Client: The target is an SHSP domain-containing protein from Bacillaceae, and the binder is a nanobody, with each chain numbered sequentially from its first residue.
Target sequence: MPLIPQEPTRPFDTIRREMERFFDPANWSFFQSQVLQTDVYETDTEVVVECAIPGVKKKEDIRIHLDGQQLTIQAVIQRHHTVEHENRRFHREERYYGQFQRTITLPHPVEEEGIKASYRNGILEVRMKKSAPVAKNRIDIDFH
Starting nanobody: EVQLVESGGGLVQAGGSLRLSCVASGIIVEDGVLAWYRQPPGNERDWVATIYKDGTEYADSVKGRFTVSRDNAKNTLYLQMNSLEPEDTATYYCWDFWEQIWGQGTLVTVSS

Here is the predicted structure of the unmutated complex.
Amino acid sequence: MPLIPQEPTRPFDTIRREMERFFDPANWSFFQSQVLQTDVYETDTEVVVECAIPGVKKKEDIRIHLDGQQLTIQAVIQRHHTVEHENRRFHREERYYGQFQRTITLPHPVEEEGIKASYRNGILEVRMKKSAPVAKNRIDIDFH
Amino acid sequence: EVQLVESGGGLVQAGGSLRLSCVASGIIVEDGVLAWYRQPPGNERDWVATIYKDGTEYADSVKGRFTVSRDNAKNTLYLQMNSLEPEDTATYYCWDFWEQIWGQGTLVTVSS
């Protein structure tokens, strides 16, 4: 899996083209984790995921799936050039656009009901109530 | 179950045109983020074009020659390929982002 160059001044079109050279989109997960930067924290009662997704225009362009302790965030950041005629001459073009997916392992089991998600100021916040961990069966040891 | 089925591939001479179809079931094409990819013989899969609900994007190598579109009534994605070149020879695949699913592909051969 190729690493994305770390040069901070690279134009966005260059980064997008490097991503587009992935031959199987399911193998983009490492690159997409660099785009969908995410903080995960917990309180006494909740697990909270905060994901930076600037430029999402519509709520249907974000989808969230929970499977056990695996939270998957899918996002589409559309290149909204609202002018159909292209007369733009870019001197710098660094913003990300396209489709991105990231799966995050939660640090605690959560309830599948009552999940609250909001998108504000380019940040997706997902709040999940903690559930009781599945009790592990203790193996009884005959100790003498 | 989600399924994508491509069709319309074939043999065409350089400079010619061909339209590919991708019929979807189990998803709604109108709401989808769908893409065409292609795999040249002996090479890896390359991105061709993506259609969003309200926009399209193209690889530089096909810009101006290929047009992606959809027919929501038929739940079908299209790729109109014009001014075909031998370098366009590949198996063409339809792909859906939301469900992460591929079609089985349709072969396009462009002879010189």
Every structure and every verdict on binding here is a computed prediction, and no experiment stands behind any of them. The starting nanobody is the first parent. Would the F97V design, changed in CDR3, be predicted to outcompete it?

Consultant: No, it is predicted to lose by a wide margin, so the parent stays. In the parent, the binder's F97 packs against the target's Q74, A75, V76, Q99 and F100. With V97, the model finds no placement it can trust. Valine is smaller and not aromatic, so it probably covers too little of that surface.

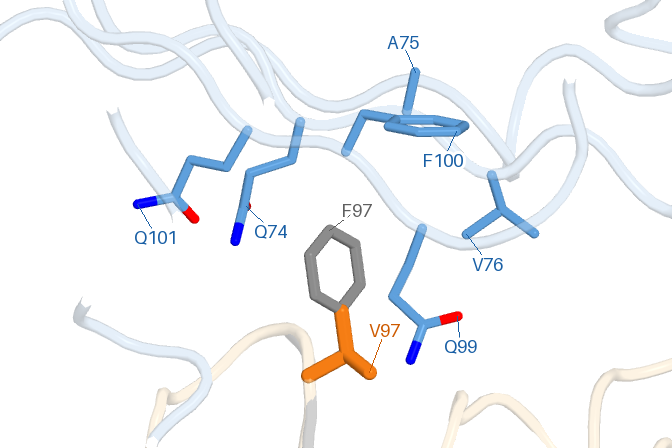
F97V, with the old side chain in gray, the new one in orange and target residues including Q74, V76, Q99 and F100 in blue, modelled on the parent's pose. Dashes in these pictures mark polar contacts in a single prediction; the text follows the consensus of the predictions, so the two can differ.

Client: I need a design at least as good as the parent. Is G55D, in CDR2, predicted to clear that bar?

Consultant: Yes, and it is predicted to surpass it, so G55D becomes the parent. G55 has no steady contact with the target, whereas D55 hydrogen-bonds to the target's Q78. The pose also shifts: the binder's Y52 now packs on and hydrogen-bonds to D61, while D54 loses its salt bridge with K58. A polar side chain facing a polar glutamine is a likely part of the gain, though the shift may matter too.

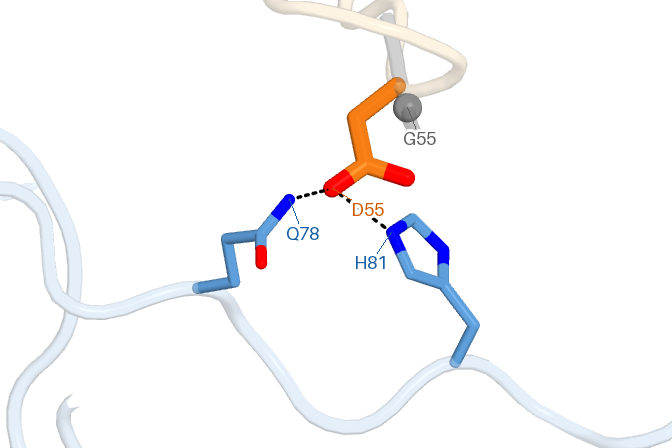
G55D in CDR2, shown with the target's Q78 and H81.

Client: Back to CDR3. Does F97K reduce the predicted hold on the target?

Consultant: Yes, the predicted hold is greatly reduced, and the G55D parent stays. There, F97 packs on the target's Q74, Q99, F100 and Q101, and its backbone hydrogen-bonds to Q74. K97 leaves the model without a dependable pose. Lysine is long enough to reach, but it is charged and lacks the aromatic ring, which probably suits this surface poorly.

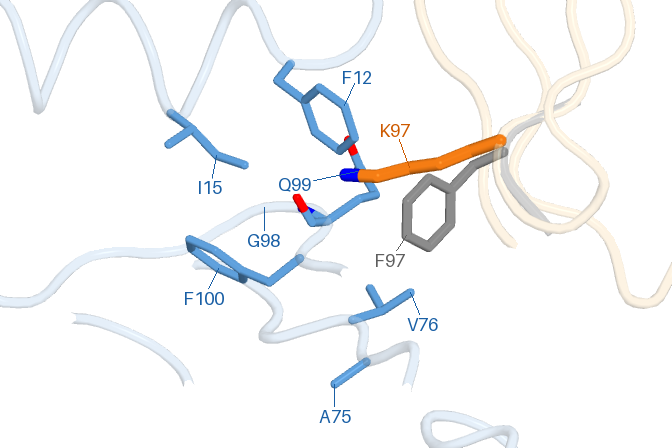
F97K modelled on the parent's pose, near target residues including V76, Q99 and F100.

Client: And after Y52H, in CDR2, is the predicted binding going down?

Consultant: Yes, it is predicted to go down, so the parent stays. Y52 hydrogen-bonds to the target's D61 and packs on D61, V76 and Q78; H52 keeps only the packing on V76. In the shifted pose, the binder's K53 also loses its salt bridges with E60 and D61, and D55 loses Q78. Histidine is smaller than tyrosine and has no hydroxyl, which may be why D61 is lost.

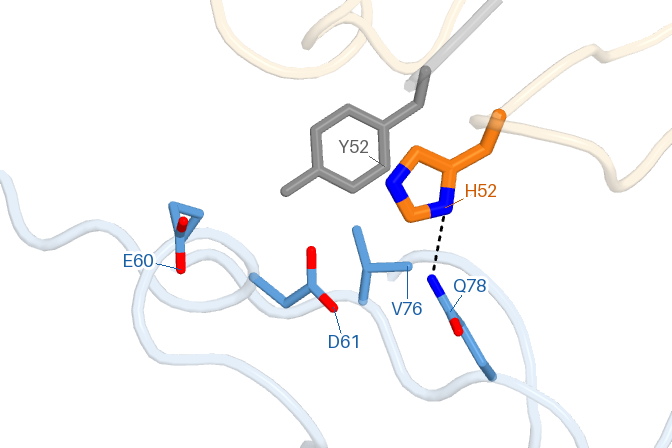
Y52H in CDR2, shown with the target's E60, D61, V76 and Q78.

Client: Would K53R+W95Y, one change in CDR2 and one in CDR3, be predicted to outcompete the parent?

Consultant: Plausibly not; the two are predicted to be evenly matched, and the parent is kept. K53 forms salt bridges with the target's E60 and D61. R53 keeps the one with D61 but loses E60, and both side chains sit near the like-charged K58. W95 has no steady contact in this parent, and Y95 only grazes R16. Arginine keeps the positive charge, which fits the level result, but the pair can't say what either change does alone.

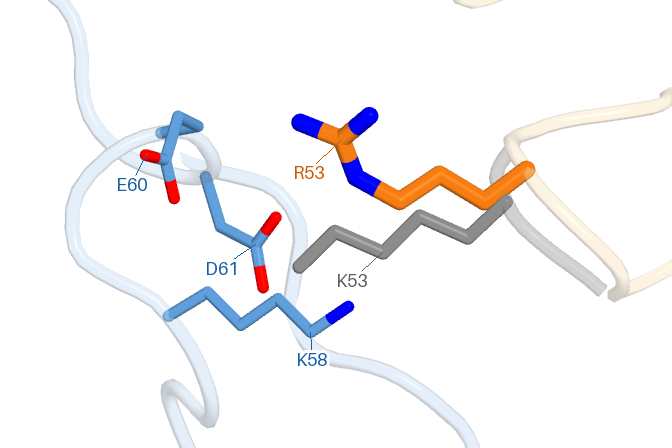
K53R in CDR2, shown with the target's K58, E60 and D61.

Client: I need at least the parent's level. Is W98S, in CDR3, predicted to reach it?

Consultant: No, it is predicted to fall far short, and the parent stays. W98 packs on the target's D61, R63, Q74 and V76, and its backbone hydrogen-bonds to Q74. With S98 there is no reliable pose at all. Serine is tiny beside tryptophan, so most of that packing surface is probably gone.

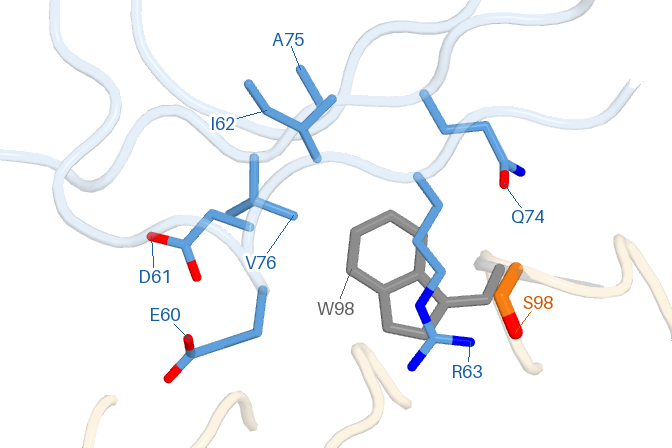
W98S modelled on the parent's pose, near target residues including D61, R63, Q74 and V76.

Client: Does K53A+F97L, spanning CDR2 and CDR3, reduce the predicted hold?

Consultant: Yes, the predicted hold drops sharply, and the parent stays. K53 brings its salt bridges with the target's E60 and D61, and F97 its packing around Q74, Q99, F100 and Q101. Neither A53 nor L97 can be placed with confidence. Alanine removes a charge and leucine removes an aromatic ring, so either could be responsible; this design doesn't separate them.

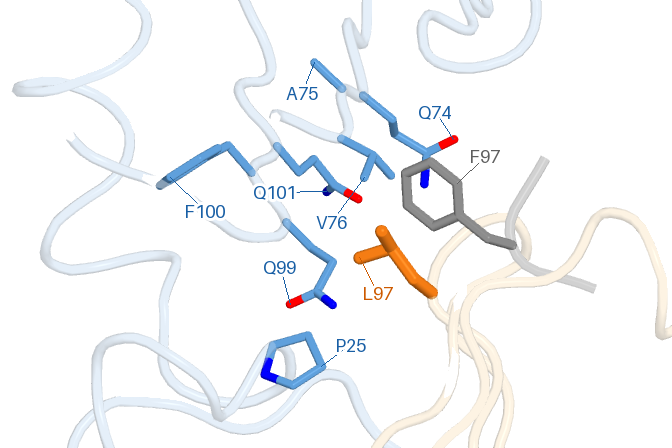
F97L in CDR3, shown with target residues including Q74, V76, Q99 and F100.

Client: After D55I+F97W, again in CDR2 and CDR3, does the predicted binding go down?

Consultant: Yes, it is predicted to go down, and the parent stays. I55 packs on the target's F22, F23 and Q78 but gives up D55's hydrogen bond to Q78. W97 still packs on Q74, Q99 and F100, without the backbone hydrogen bond to Q74. The shifted pose even gains contacts, with the binder's V33 and T50 reaching F23 and Y37 reaching P25. Added greasy contact evidently doesn't make up for what is lost, but which change costs more is unclear.

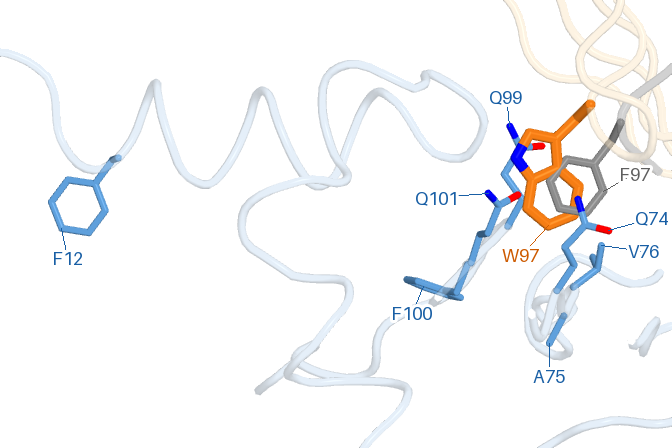
F97W in CDR3, shown with target residues including Q74, Q99, F100 and Q101.

Client: Would W98D, in CDR3, be predicted to outcompete the parent?

Consultant: No, it is predicted to lose heavily, and the parent stays. W98's packing on the target's D61, R63, Q74 and V76 has no modelled replacement, since D98 gives no trustworthy pose. As with serine, the large aromatic surface is missing, and that is the likeliest reason.

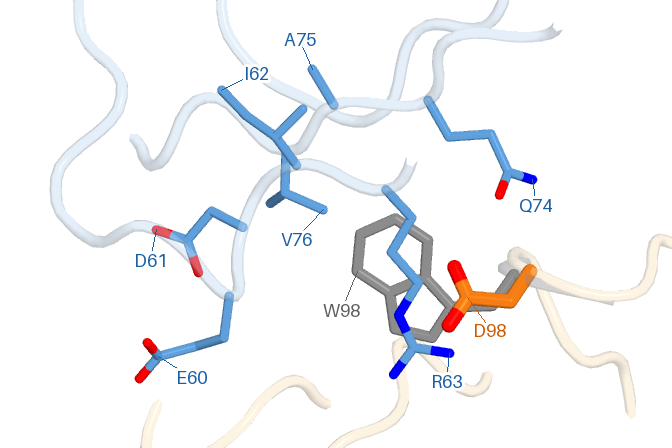
W98D modelled on the parent's pose, near target residues including D61, R63, Q74 and V76.

Client: Is Y52L+Q100A, in CDR2 and CDR3, predicted to be at least as good as the parent?

Consultant: No, it is predicted to fall short, and the parent stays. L52 packs on the target's V76 and G98 but loses Y52's contacts with D61. A100 moves from Q101 to P5. The binder's E99 gains a salt bridge with R63, while K53 loses the one with E60 and D55 loses Q78. Leucine can't form a side-chain hydrogen bond, which may explain part of the drop; the share due to Q100A is unknown.

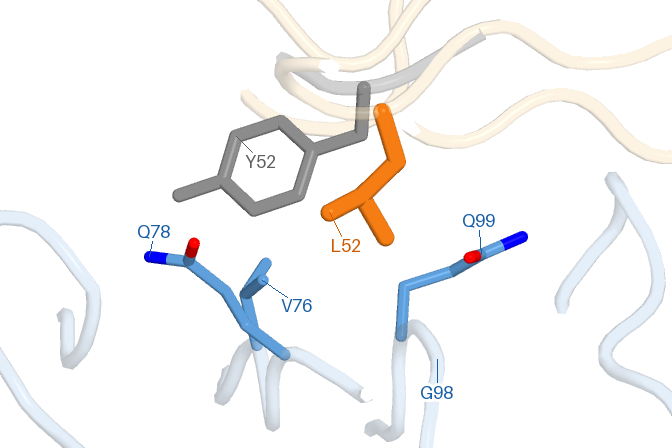
Y52L, with the old binder laid onto the new pose, near the target's V76, Q78, G98 and Q99.

Client: Does E57Y, in CDR2, reduce the predicted hold?

Consultant: No, the hold is predicted to become firmer, so G55D+E57Y is now the parent. E57 only grazes the target's R79 and Y97. Y57 packs on F23 and Y97, and its side chain hydrogen-bonds to the backbone of R79. The pose shifts as well: the binder's Y37 hydrogen-bonds to the backbone of F23, and W47 packs on E20. An aromatic ring probably suits this aromatic patch better than a charged glutamate does.

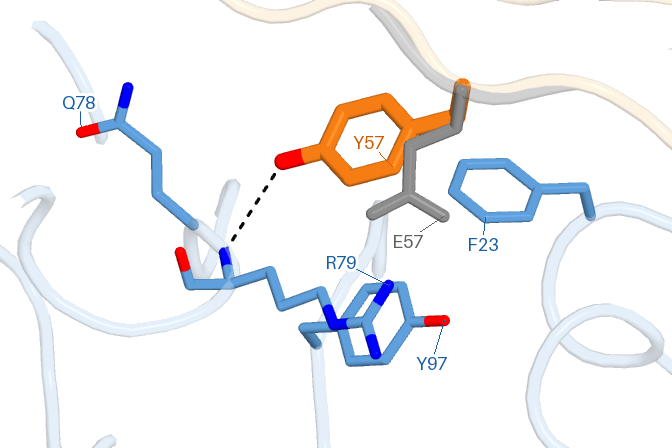
E57Y, with the old binder laid onto the new pose, near the target's F23, Q78, R79 and Y97.

Client: After T50W+T56I, both in CDR2, is the predicted binding going down?

Consultant: No, it is predicted to go up, and the parent now carries T50W, G55D, T56I and E57Y. T50 packs only on the target's F23. W50 packs on F23, V76 and G98 and hydrogen-bonds to Q99. Position 56 has no steady contact before or after. The larger aromatic surface of W50 is a plausible source of the gain, but T56I was never tried alone.

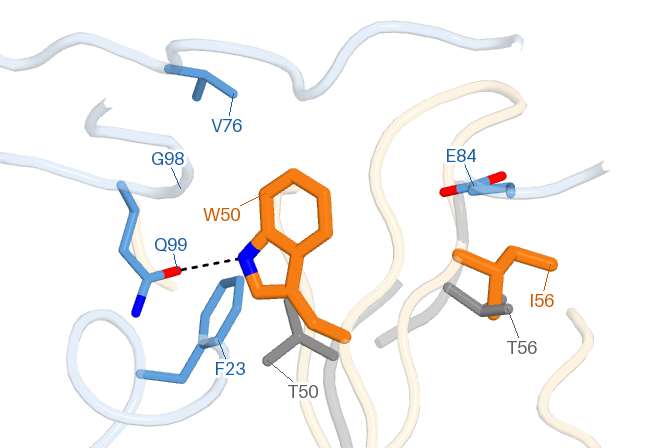
T50W+T56I in CDR2, shown with target residues including F23, V76, G98 and Q99.

Client: Would Y52P, in CDR2, be predicted to outcompete this parent?

Consultant: No, it is predicted to lose by a wide margin, and the parent stays. Here Y52 hydrogen-bonds to D61 and to the backbone of E60 on the target, and packs on D61 and V76. P52 packs on Q78 instead. The binder's K53 also loses E60, and D55 loses its hydrogen bond to Q78. New contacts, such as D60's salt bridge with R16, don't compensate. Proline has neither the ring nor the hydroxyl of tyrosine, a likely reason for the loss.

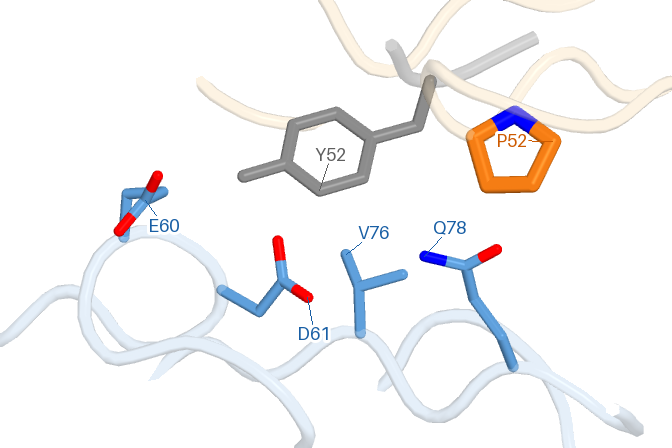
Y52P in CDR2, shown with the target's E60, D61, V76 and Q78.

Client: Is V33I, in CDR1, predicted to match the parent at least?

Consultant: No, it is predicted to fall short, and the parent stays. V33 packs on the target's V76; I33 packs there and on Q99 too. Elsewhere, the binder's W50 loses G98 and K53 loses its packing on E60, while Y57 gains M19. The contacts don't clearly explain the result, though the extra bulk may disturb its neighbors.

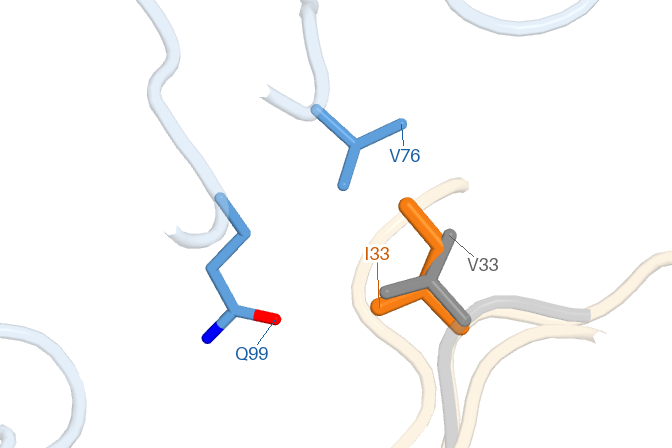
V33I in CDR1, shown with the target's V76 and Q99.

Client: Does D31L, also in CDR1, reduce the predicted hold?

Consultant: Yes, the predicted hold falls sharply, and the parent stays. D31 just touches the target's R63, and L31 has no steady contact. In the shifted pose, Y37 loses its hydrogen bond to the backbone of F23, and W47 loses E20 and F23. Losing a negative charge near an arginine may contribute, but so slight a contact hardly accounts for so large a drop.

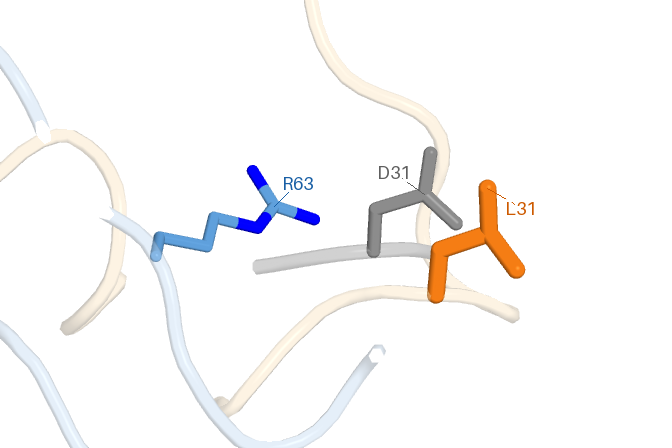
D31L in CDR1, shown with the target's R63.

Client: Which design comes out best overall?

Consultant: The one carrying T50W, G55D, T56I and E57Y, predicted to be far better than the starting nanobody.
Best design: EVQLVESGGGLVQAGGSLRLSCVASGIIVEDGVLAWYRQPPGNERDWVAWIYKDDIYYADSVKGRFTVSRDNAKNTLYLQMNSLEPEDTATYYCWDFWEQIWGQGTLVTVSS

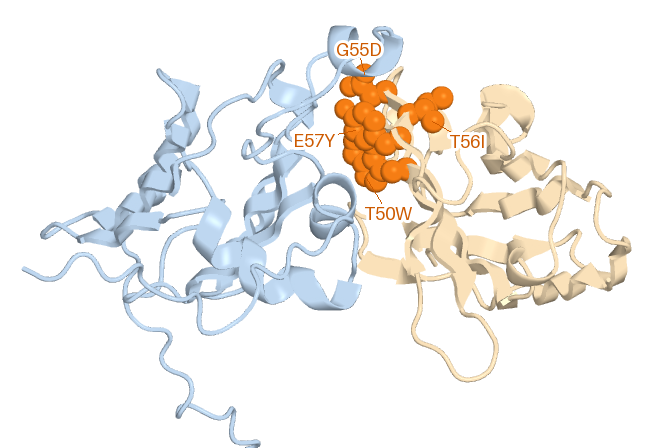
The whole modelled complex, with the target in pale blue, the binder in pale orange and the side chains that differ from the start as orange spheres.

Client: So what does this target want from a binder?

Consultant: The predictions favor large aromatics in CDR3. F97 covers the target's Q74, Q99, F100 and Q101, and W98 covers D61, R63, Q74 and V76. Small or charged replacements tried alone there are predicted to fail badly; even tryptophan at 97 came with a loss, though alongside D55I.

In CDR2, tyrosine at 52 is favored, because it combines packing on V76 with hydrogen bonding at D61; histidine and proline are both predicted to be worse, as is leucine paired with Q100A. Y57 suits the patch around F23 and Y97. W50 probably helps across F23, V76 and G98, with the doubt that it arrived with T56I. D55 offers Q78 a polar partner, and an isoleucine there, tested only with F97W, did not help. A positive charge at 53 suits the acidic E60 and D61: arginine looks tolerable, while alanine remains unresolved because it came with F97L.

In CDR1, the predictions favor leaving V33 and D31 alone, even though the contacts explain little of why. What to avoid, then, is trimming the aromatics, putting charge at 97 or 98, or trading the polar contacts at D61 and Q78 for greasy ones.